The target is a molecular chaperone from Photorhabdus.

Target sequence: MRIIYINPTQTFELYAAGNIVMPTTHHPNFTIKNNGPAPIRAVNYWSSPFGDYNQYTFIEIQPGETKSLQRLPNPVYFYKVVVINLSGYQYAEAEVTELYPSPHPAL

Starting nanobody, numbered sequentially along the chain: EVQLVESGGGLVQAGESLRLSCAASGSLSNVQWVGWYRQPPGKQREGVAAIDRDGNLLYAESVKGRFAISKANAKNTVYLQMNSLRPEDTAVYYCKVRKIFGSYWGQGTQVTVSS

All structures and outcomes here come from computed predictions of the interface, and none has been measured.

## Round 1: position 58

The mutation is leucine 58 to glutamine, in the nanobody's CDR2. The leucine rests against target loop residues Ile20, Pro49 and Phe50. Against the starting design, which is the initial reference, the variant loses on predicted affinity.

Gln58 gains a hydrogen bond to the backbone of target Ile20 but leaves Pro49. The new bond probably does not repay the cost of placing an amide among hydrophobic residues. Leucine stays.

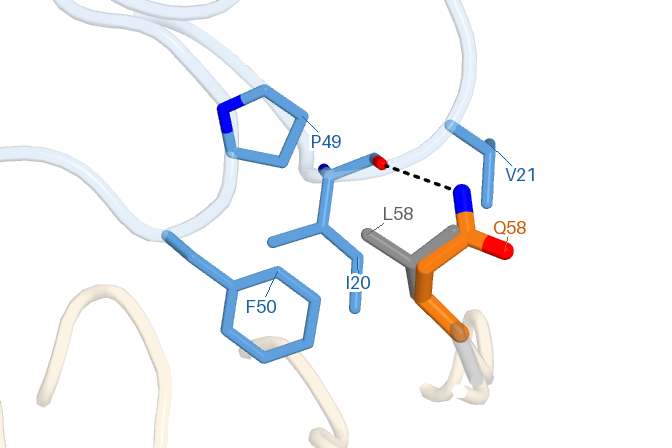
Leucine 58 to glutamine near target Ile20, Val21, Pro49 and Phe50, with the old side chain gray, the new one orange and target residues blue. The close-ups each come from a single predicted structure, whose polar contacts are dashed; the description keeps to bonds found in a majority of the models.

## Round 2: positions 33 and 101

Two mutations enter together: tryptophan 33 to glutamate in CDR1 and phenylalanine 101 to leucine in CDR3. Trp33 contacts target Ile20 and Phe78 and hydrogen-bonds to the Pro49 backbone, while Phe101 lies against target Glu13, Lys80 and Val82. Computed against the reference, the outcome is negative for binding.

Glu33 loses Phe78 and bonds to the Phe50 backbone instead, and Leu101 touches only Thr11 and Glu13. Giving up two aromatic surfaces at once may be the cost, but their shares cannot be separated. The pair is dropped.

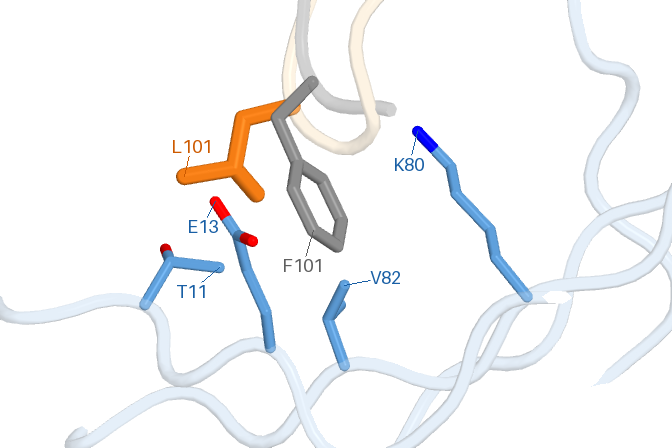
Phenylalanine 101 to leucine, with target Thr11, Glu13, Lys80 and Val82.

## Round 3: position 98

Arginine 98 to serine alters a CDR3 residue that hydrogen-bonds to target Ser47 and the Gly51 backbone and lies against Tyr53 and Phe78. Relative to the reference, the mutation is predicted to be detrimental to binding.

Ser98 only grazes Tyr53, and nanobody Ile100 and Phe101 also lose contacts. Serine seems too short to replace an arginine that both reaches polar partners and may steady its own loop. Arginine is retained.

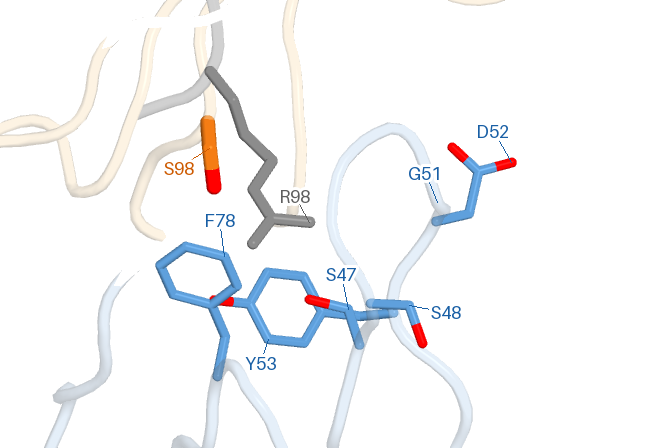
Arginine 98 to serine, with target Ser47, Ser48, Gly51, Asp52, Tyr53 and Phe78.

## Round 4: position 52

Aspartate 52 to glutamate lengthens a nanobody CDR2 side chain that touches target Ile20 and hydrogen-bonds to its backbone. The variant is expected to bind much less strongly than the reference.

Glu52 keeps both interactions and adds contact with target Asn19, so the contacts do not explain the drop. The extra methylene may strain a closely spaced hydrogen bond. Aspartate stays.

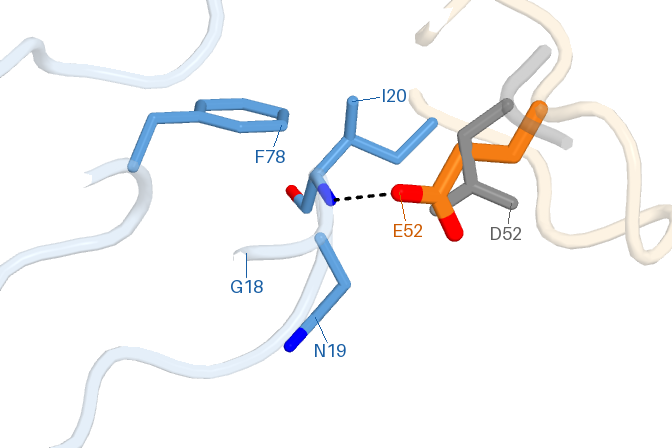
Nanobody aspartate 52 to glutamate, with target Gly18, Asn19, Ile20 and Phe78.

## Round 5: positions 101 and 103

Phenylalanine 101 to leucine is paired with serine 103 to lysine, both in CDR3. Phe101 covers target Glu13, Lys80 and Val82, whereas Ser103 has no lasting contact. Introducing the pair gives a predicted improvement in binding over the reference.

Leu101 shifts to Thr11 and Glu13, and Lys103 forms a salt bridge with target Asp52, already the partner of nanobody Lys96. The added charge pair is a plausible cause, although neither mutation is tested alone. Both enter the new reference.

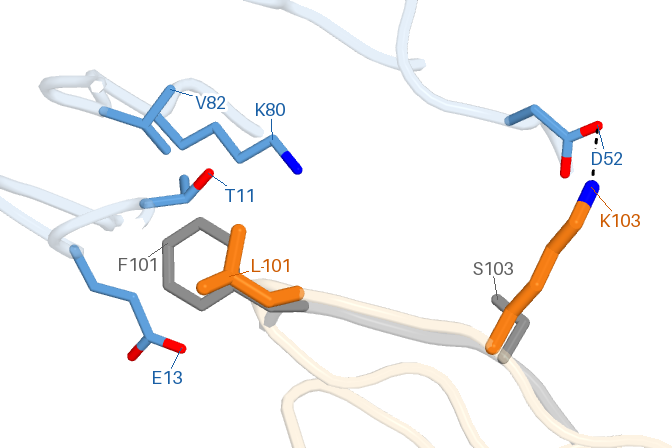
Phenylalanine 101 to leucine and serine 103 to lysine, with target Thr11, Glu13, Asp52, Lys80 and Val82.

## Round 6: positions 57 and 98

The mutations are leucine 57 to tyrosine in CDR2 and arginine 98 to lysine. Leu57 only brushes target Ile20 and Val21, while Arg98 engages target Ser47, Gly51, Tyr53 and Phe78. Against the reference, the variant loses heavily on predicted affinity.

Tyr57 remains peripheral and Lys98 keeps the same partners, leaving the loss unexplained by contacts. Lysine may be a poor substitute for the flat guanidinium group beside aromatic rings, or the tyrosine may disturb CDR2. Neither is kept.

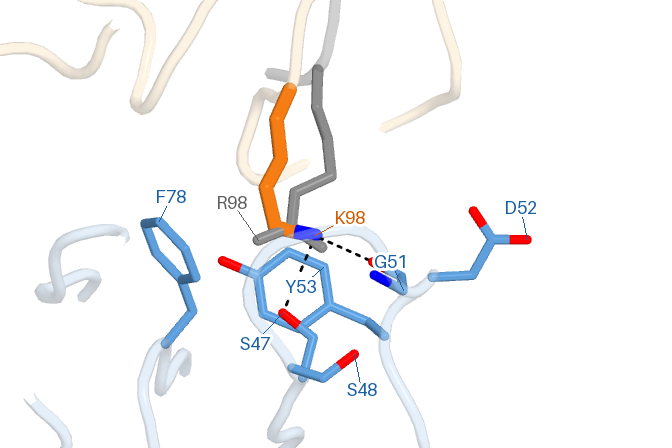
Arginine 98 to lysine, with target Ser47, Ser48, Gly51, Asp52, Tyr53 and Phe78.

## Round 7: position 100

Isoleucine 100 to glutamate changes a CDR3 residue that sits against target Glu13 and Ala16 and hydrogen-bonds through its backbone to target Lys80. The computed outcome versus the reference is strongly negative for binding.

Glu100 still touches Glu13 and Ala16, but the backbone bond is gone and two negative charges are now close together. The site probably prefers a nonpolar group, with repulsion adding to the penalty. The mutation is discarded.

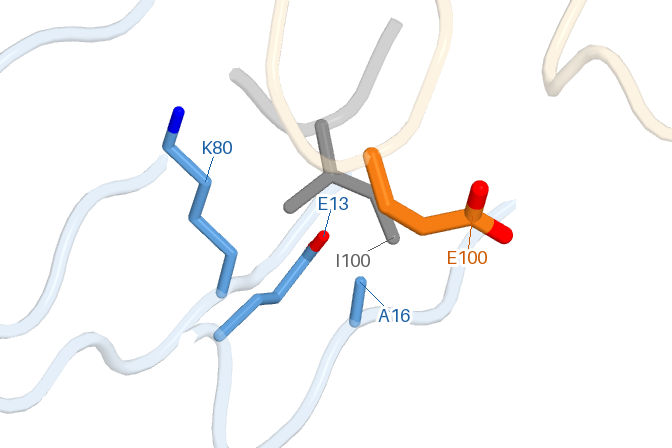
Isoleucine 100 to glutamate, with target Glu13, Ala16 and Lys80.

## Round 8: position 33

Tryptophan 33 to glutamate is now made alone. In the reference, Trp33 touches target Ile20, Phe50 and Phe78 and bonds to the Pro49 backbone. The mutation is predicted to be about neutral for binding.

Glu33 retains Ile20 and hydrogen-bonds to the Phe50 backbone, which may offset the lost ring contacts. The tryptophan thus looks replaceable in this background, though that does not settle its part in round 2. The reference keeps Trp33.

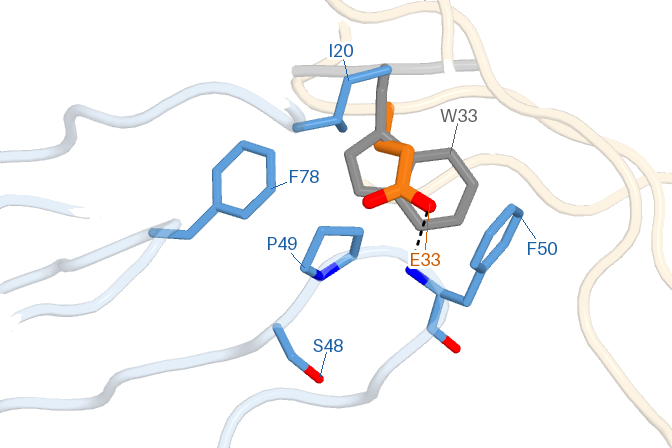
Tryptophan 33 to glutamate, with target Ile20, Ser48, Pro49, Phe50 and Phe78.

## Round 9: position 32

Glutamine 32 to glutamate adds a charge in CDR1, where the glutamine hydrogen-bonds to target Tyr53 and rests against Tyr53 and Phe78. The variant is predicted to bind more strongly than the reference.

The contacts are unchanged and offer no direct explanation. A carboxylate may accept a stronger hydrogen bond from the tyrosine hydroxyl than an amide does. Glu32 is carried forward.

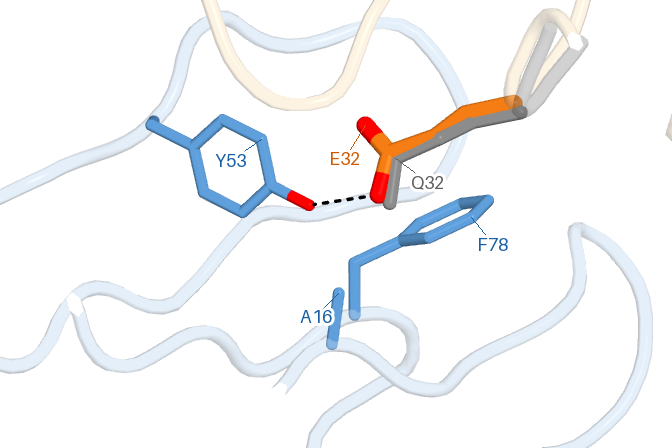
Glutamine 32 to glutamate, with target Ala16, Tyr53 and Phe78.

## Round 10: position 100

Isoleucine 100 to valine removes one carbon from the side chain touching target Glu13 and Ala16, beside the backbone bond to target Lys80. Introducing valine yields a predicted improvement in binding over the reference.

Val100 keeps all these interactions and also settles against Lys80. A smaller residue that is still nonpolar and β-branched may let CDR3 sit closer to the target strands. Val100 joins the reference.

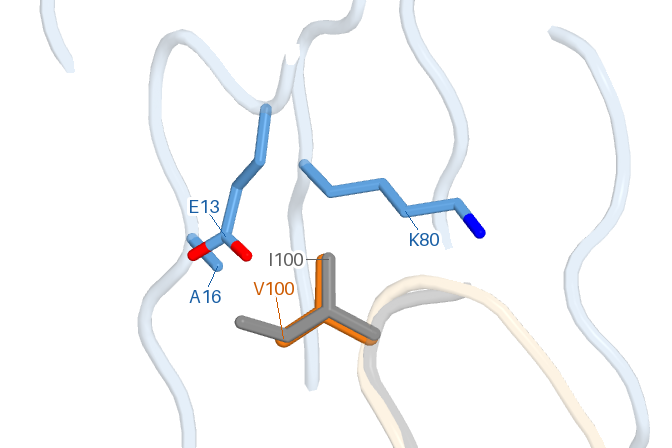
Isoleucine 100 to valine, with target Glu13, Ala16 and Lys80.

## Round 11: positions 52 and 96

Aspartate 52 to phenylalanine is combined with lysine 96 to glycine in CDR3. Nanobody Asp52 touches target Asn19 and Ile20 and bonds to the Ile20 backbone, and Lys96 forms a salt bridge with the target's own Asp52. Against the reference, the variant loses by a wide margin on predicted affinity.

The complex cannot be modelled reliably, so the new contacts are unknown. Phenylalanine cannot supply the side-chain hydrogen bond, nor glycine the salt bridge, and either loss could be responsible. Both mutations are dropped.

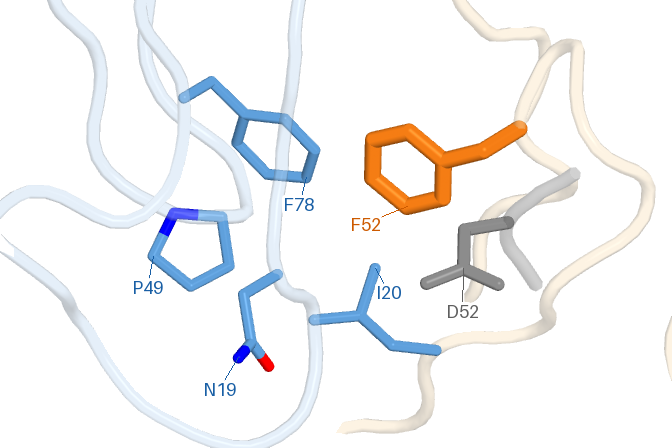
Nanobody aspartate 52 to phenylalanine, with target Asn19, Ile20, Pro49 and Phe78.

## Round 12: position 100

Valine 100 to asparagine places an amide where valine meets target Glu13, Ala16 and Lys80. Computed against the reference, the outcome is strongly negative for binding.

Asn100 keeps only the backbone bond to Lys80. Nearby, nanobody Glu32 leaves target Phe78 and forms a salt bridge with Lys80, and Leu101 moves to target Tyr45 and Tyr53. The rearrangement suggests that a nonpolar residue at 100 helps hold CDR3 in place. Valine stays.

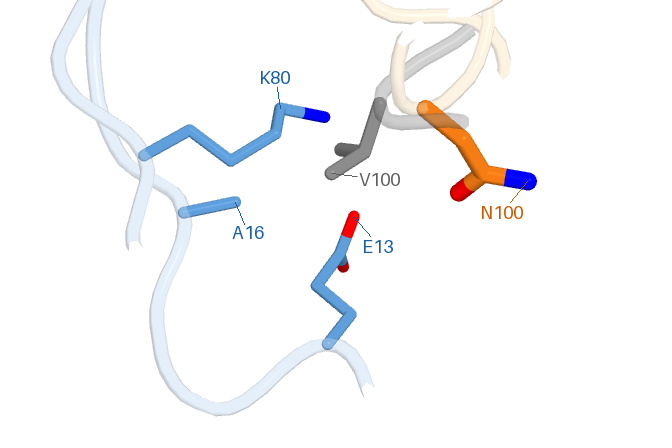
Valine 100 to asparagine, with target Glu13, Ala16 and Lys80.

## Round 13: positions 51 and 101

The mutations are isoleucine 51 to arginine in CDR2 and leucine 101 to tyrosine. Ile51 scarcely reaches target Ile20, and Leu101 now only skims target Thr11, Glu13, Lys80 and Val82. Relative to the reference, the pair is predicted to be very detrimental to binding.

Arg51 stays marginal and Tyr101 lies against Thr11 and Glu13, so the contacts give no clear cause. Position 51 usually faces a nanobody's core, where arginine could be disruptive, but the two effects are not separated. Neither is retained.

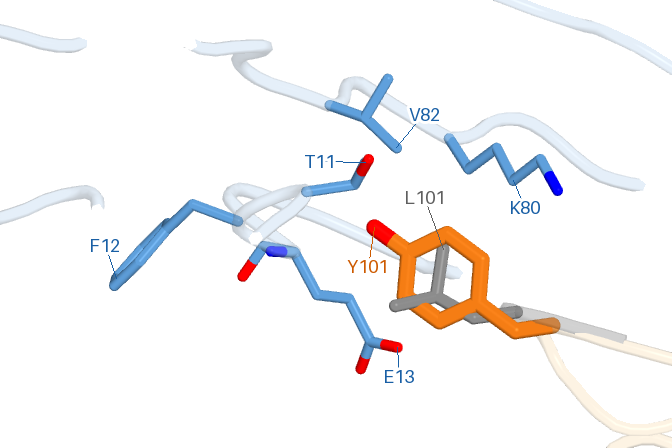
Leucine 101 to tyrosine, with target Thr11, Phe12, Glu13, Lys80 and Val82.

## Round 14: position 56

Asparagine 56 to glutamine extends a CDR2 side chain that touches target Ile20 and Val21. The variant is expected to bind about as strongly as the reference.

Gln56 keeps only Val21, and nanobody Asp52 loses contact with target Asn19. These light contacts appear to contribute little, leaving room for either amide. The reference keeps asparagine.

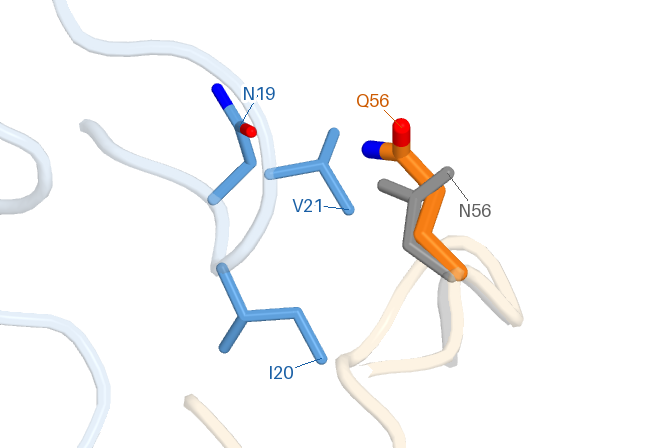
Asparagine 56 to glutamine, with target Asn19, Ile20 and Val21.

## Round 15: positions 52 and 98

Aspartate 52 to lysine accompanies arginine 98 to leucine. The nanobody aspartate engages target Asn19 and Ile20, and the arginine spans target Ser47, Gly51, Tyr53 and Phe78. Introducing both brings a steep predicted decline in binding from the reference.

No dependable bound arrangement emerges. Lysine reverses the charge at 52 and leucine cannot make the arginine's hydrogen bonds. Each position has already proved sensitive alone, so both may contribute. The pair is discarded.

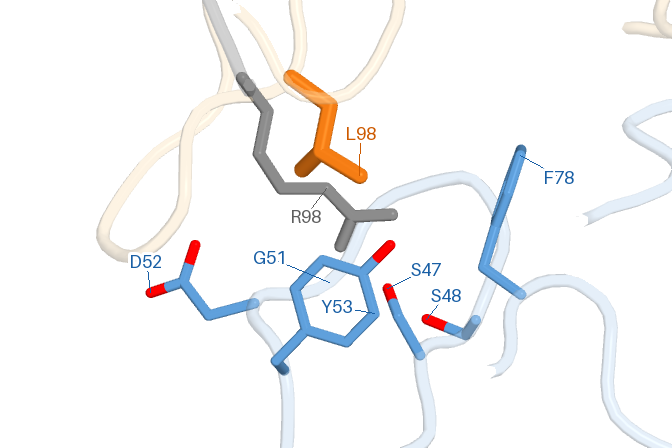
Arginine 98 to leucine, with target Ser47, Ser48, Gly51, Asp52, Tyr53 and Phe78.

## Round 16: position 100

Valine 100 to lysine puts a positive charge where valine contacts target Glu13, Ala16 and Lys80. Against the reference, the variant loses heavily on predicted affinity.

Lys100 forms a salt bridge with Glu13 and keeps Ala16 and the backbone bond, but no longer rests against Lys80. Since glutamate and asparagine also fare badly here, a compact nonpolar side chain seems to matter more than complementary charge. Valine is retained.

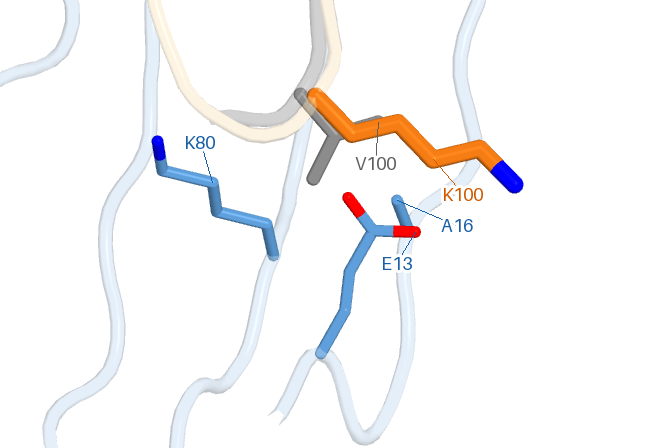
Valine 100 to lysine, with target Glu13, Ala16 and Lys80.

## The final design

The best design is the reference set in round 10, which is confidently modelled and predicted to bind far better than the start. It carries glutamine 32 to glutamate, isoleucine 100 to valine, phenylalanine 101 to leucine and serine 103 to lysine.

Final sequence: EVQLVESGGGLVQAGESLRLSCAASGSLSNVEWVGWYRQPPGKQREGVAAIDRDGNLLYAESVKGRFAISKANAKNTVYLQMNSLRPEDTAVYYCKVRKVLGKYWGQGTQVTVSS

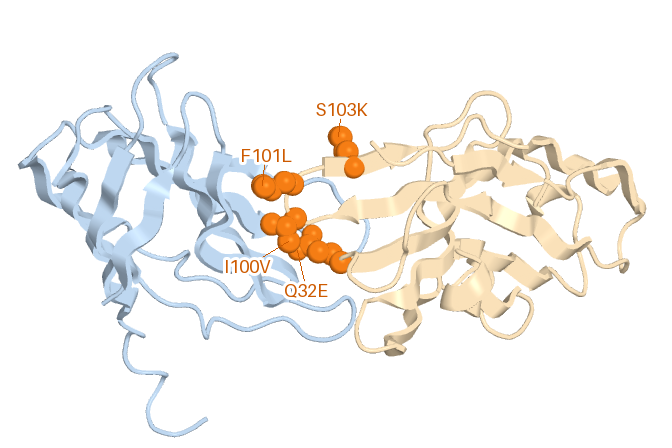
The whole final complex, with the target pale blue, the nanobody pale orange and the side chains that differ from the start as orange spheres.

## What the target wants

In CDR3, the predictions favor arginine at 98, reaching target Ser47, Gly51, Tyr53 and Phe78, and a small nonpolar residue at 100, with valine ahead of isoleucine. Lysines at 96 and 103 pair with target Asp52, although neither contribution is isolated. In CDR1, glutamate is preferred to glutamine at 32, facing target Tyr53.

In CDR2, the models favor a short aspartate at 52 for the target Ile20 backbone and a hydrophobic leucine at 58 for target Ile20, Pro49 and Phe50. Nanobody Tyr37 and Ala50 also contact Phe50 but are untested. Positions 33 and 56 tolerate the one alternative tried at each.

The predictions argue against polar or charged residues at 100, a longer side chain at 52, glutamine at 58 and loss of the arginine at 98. A new hydrogen bond or salt bridge is no guarantee of better predicted binding when it displaces a well-fitted nonpolar side chain.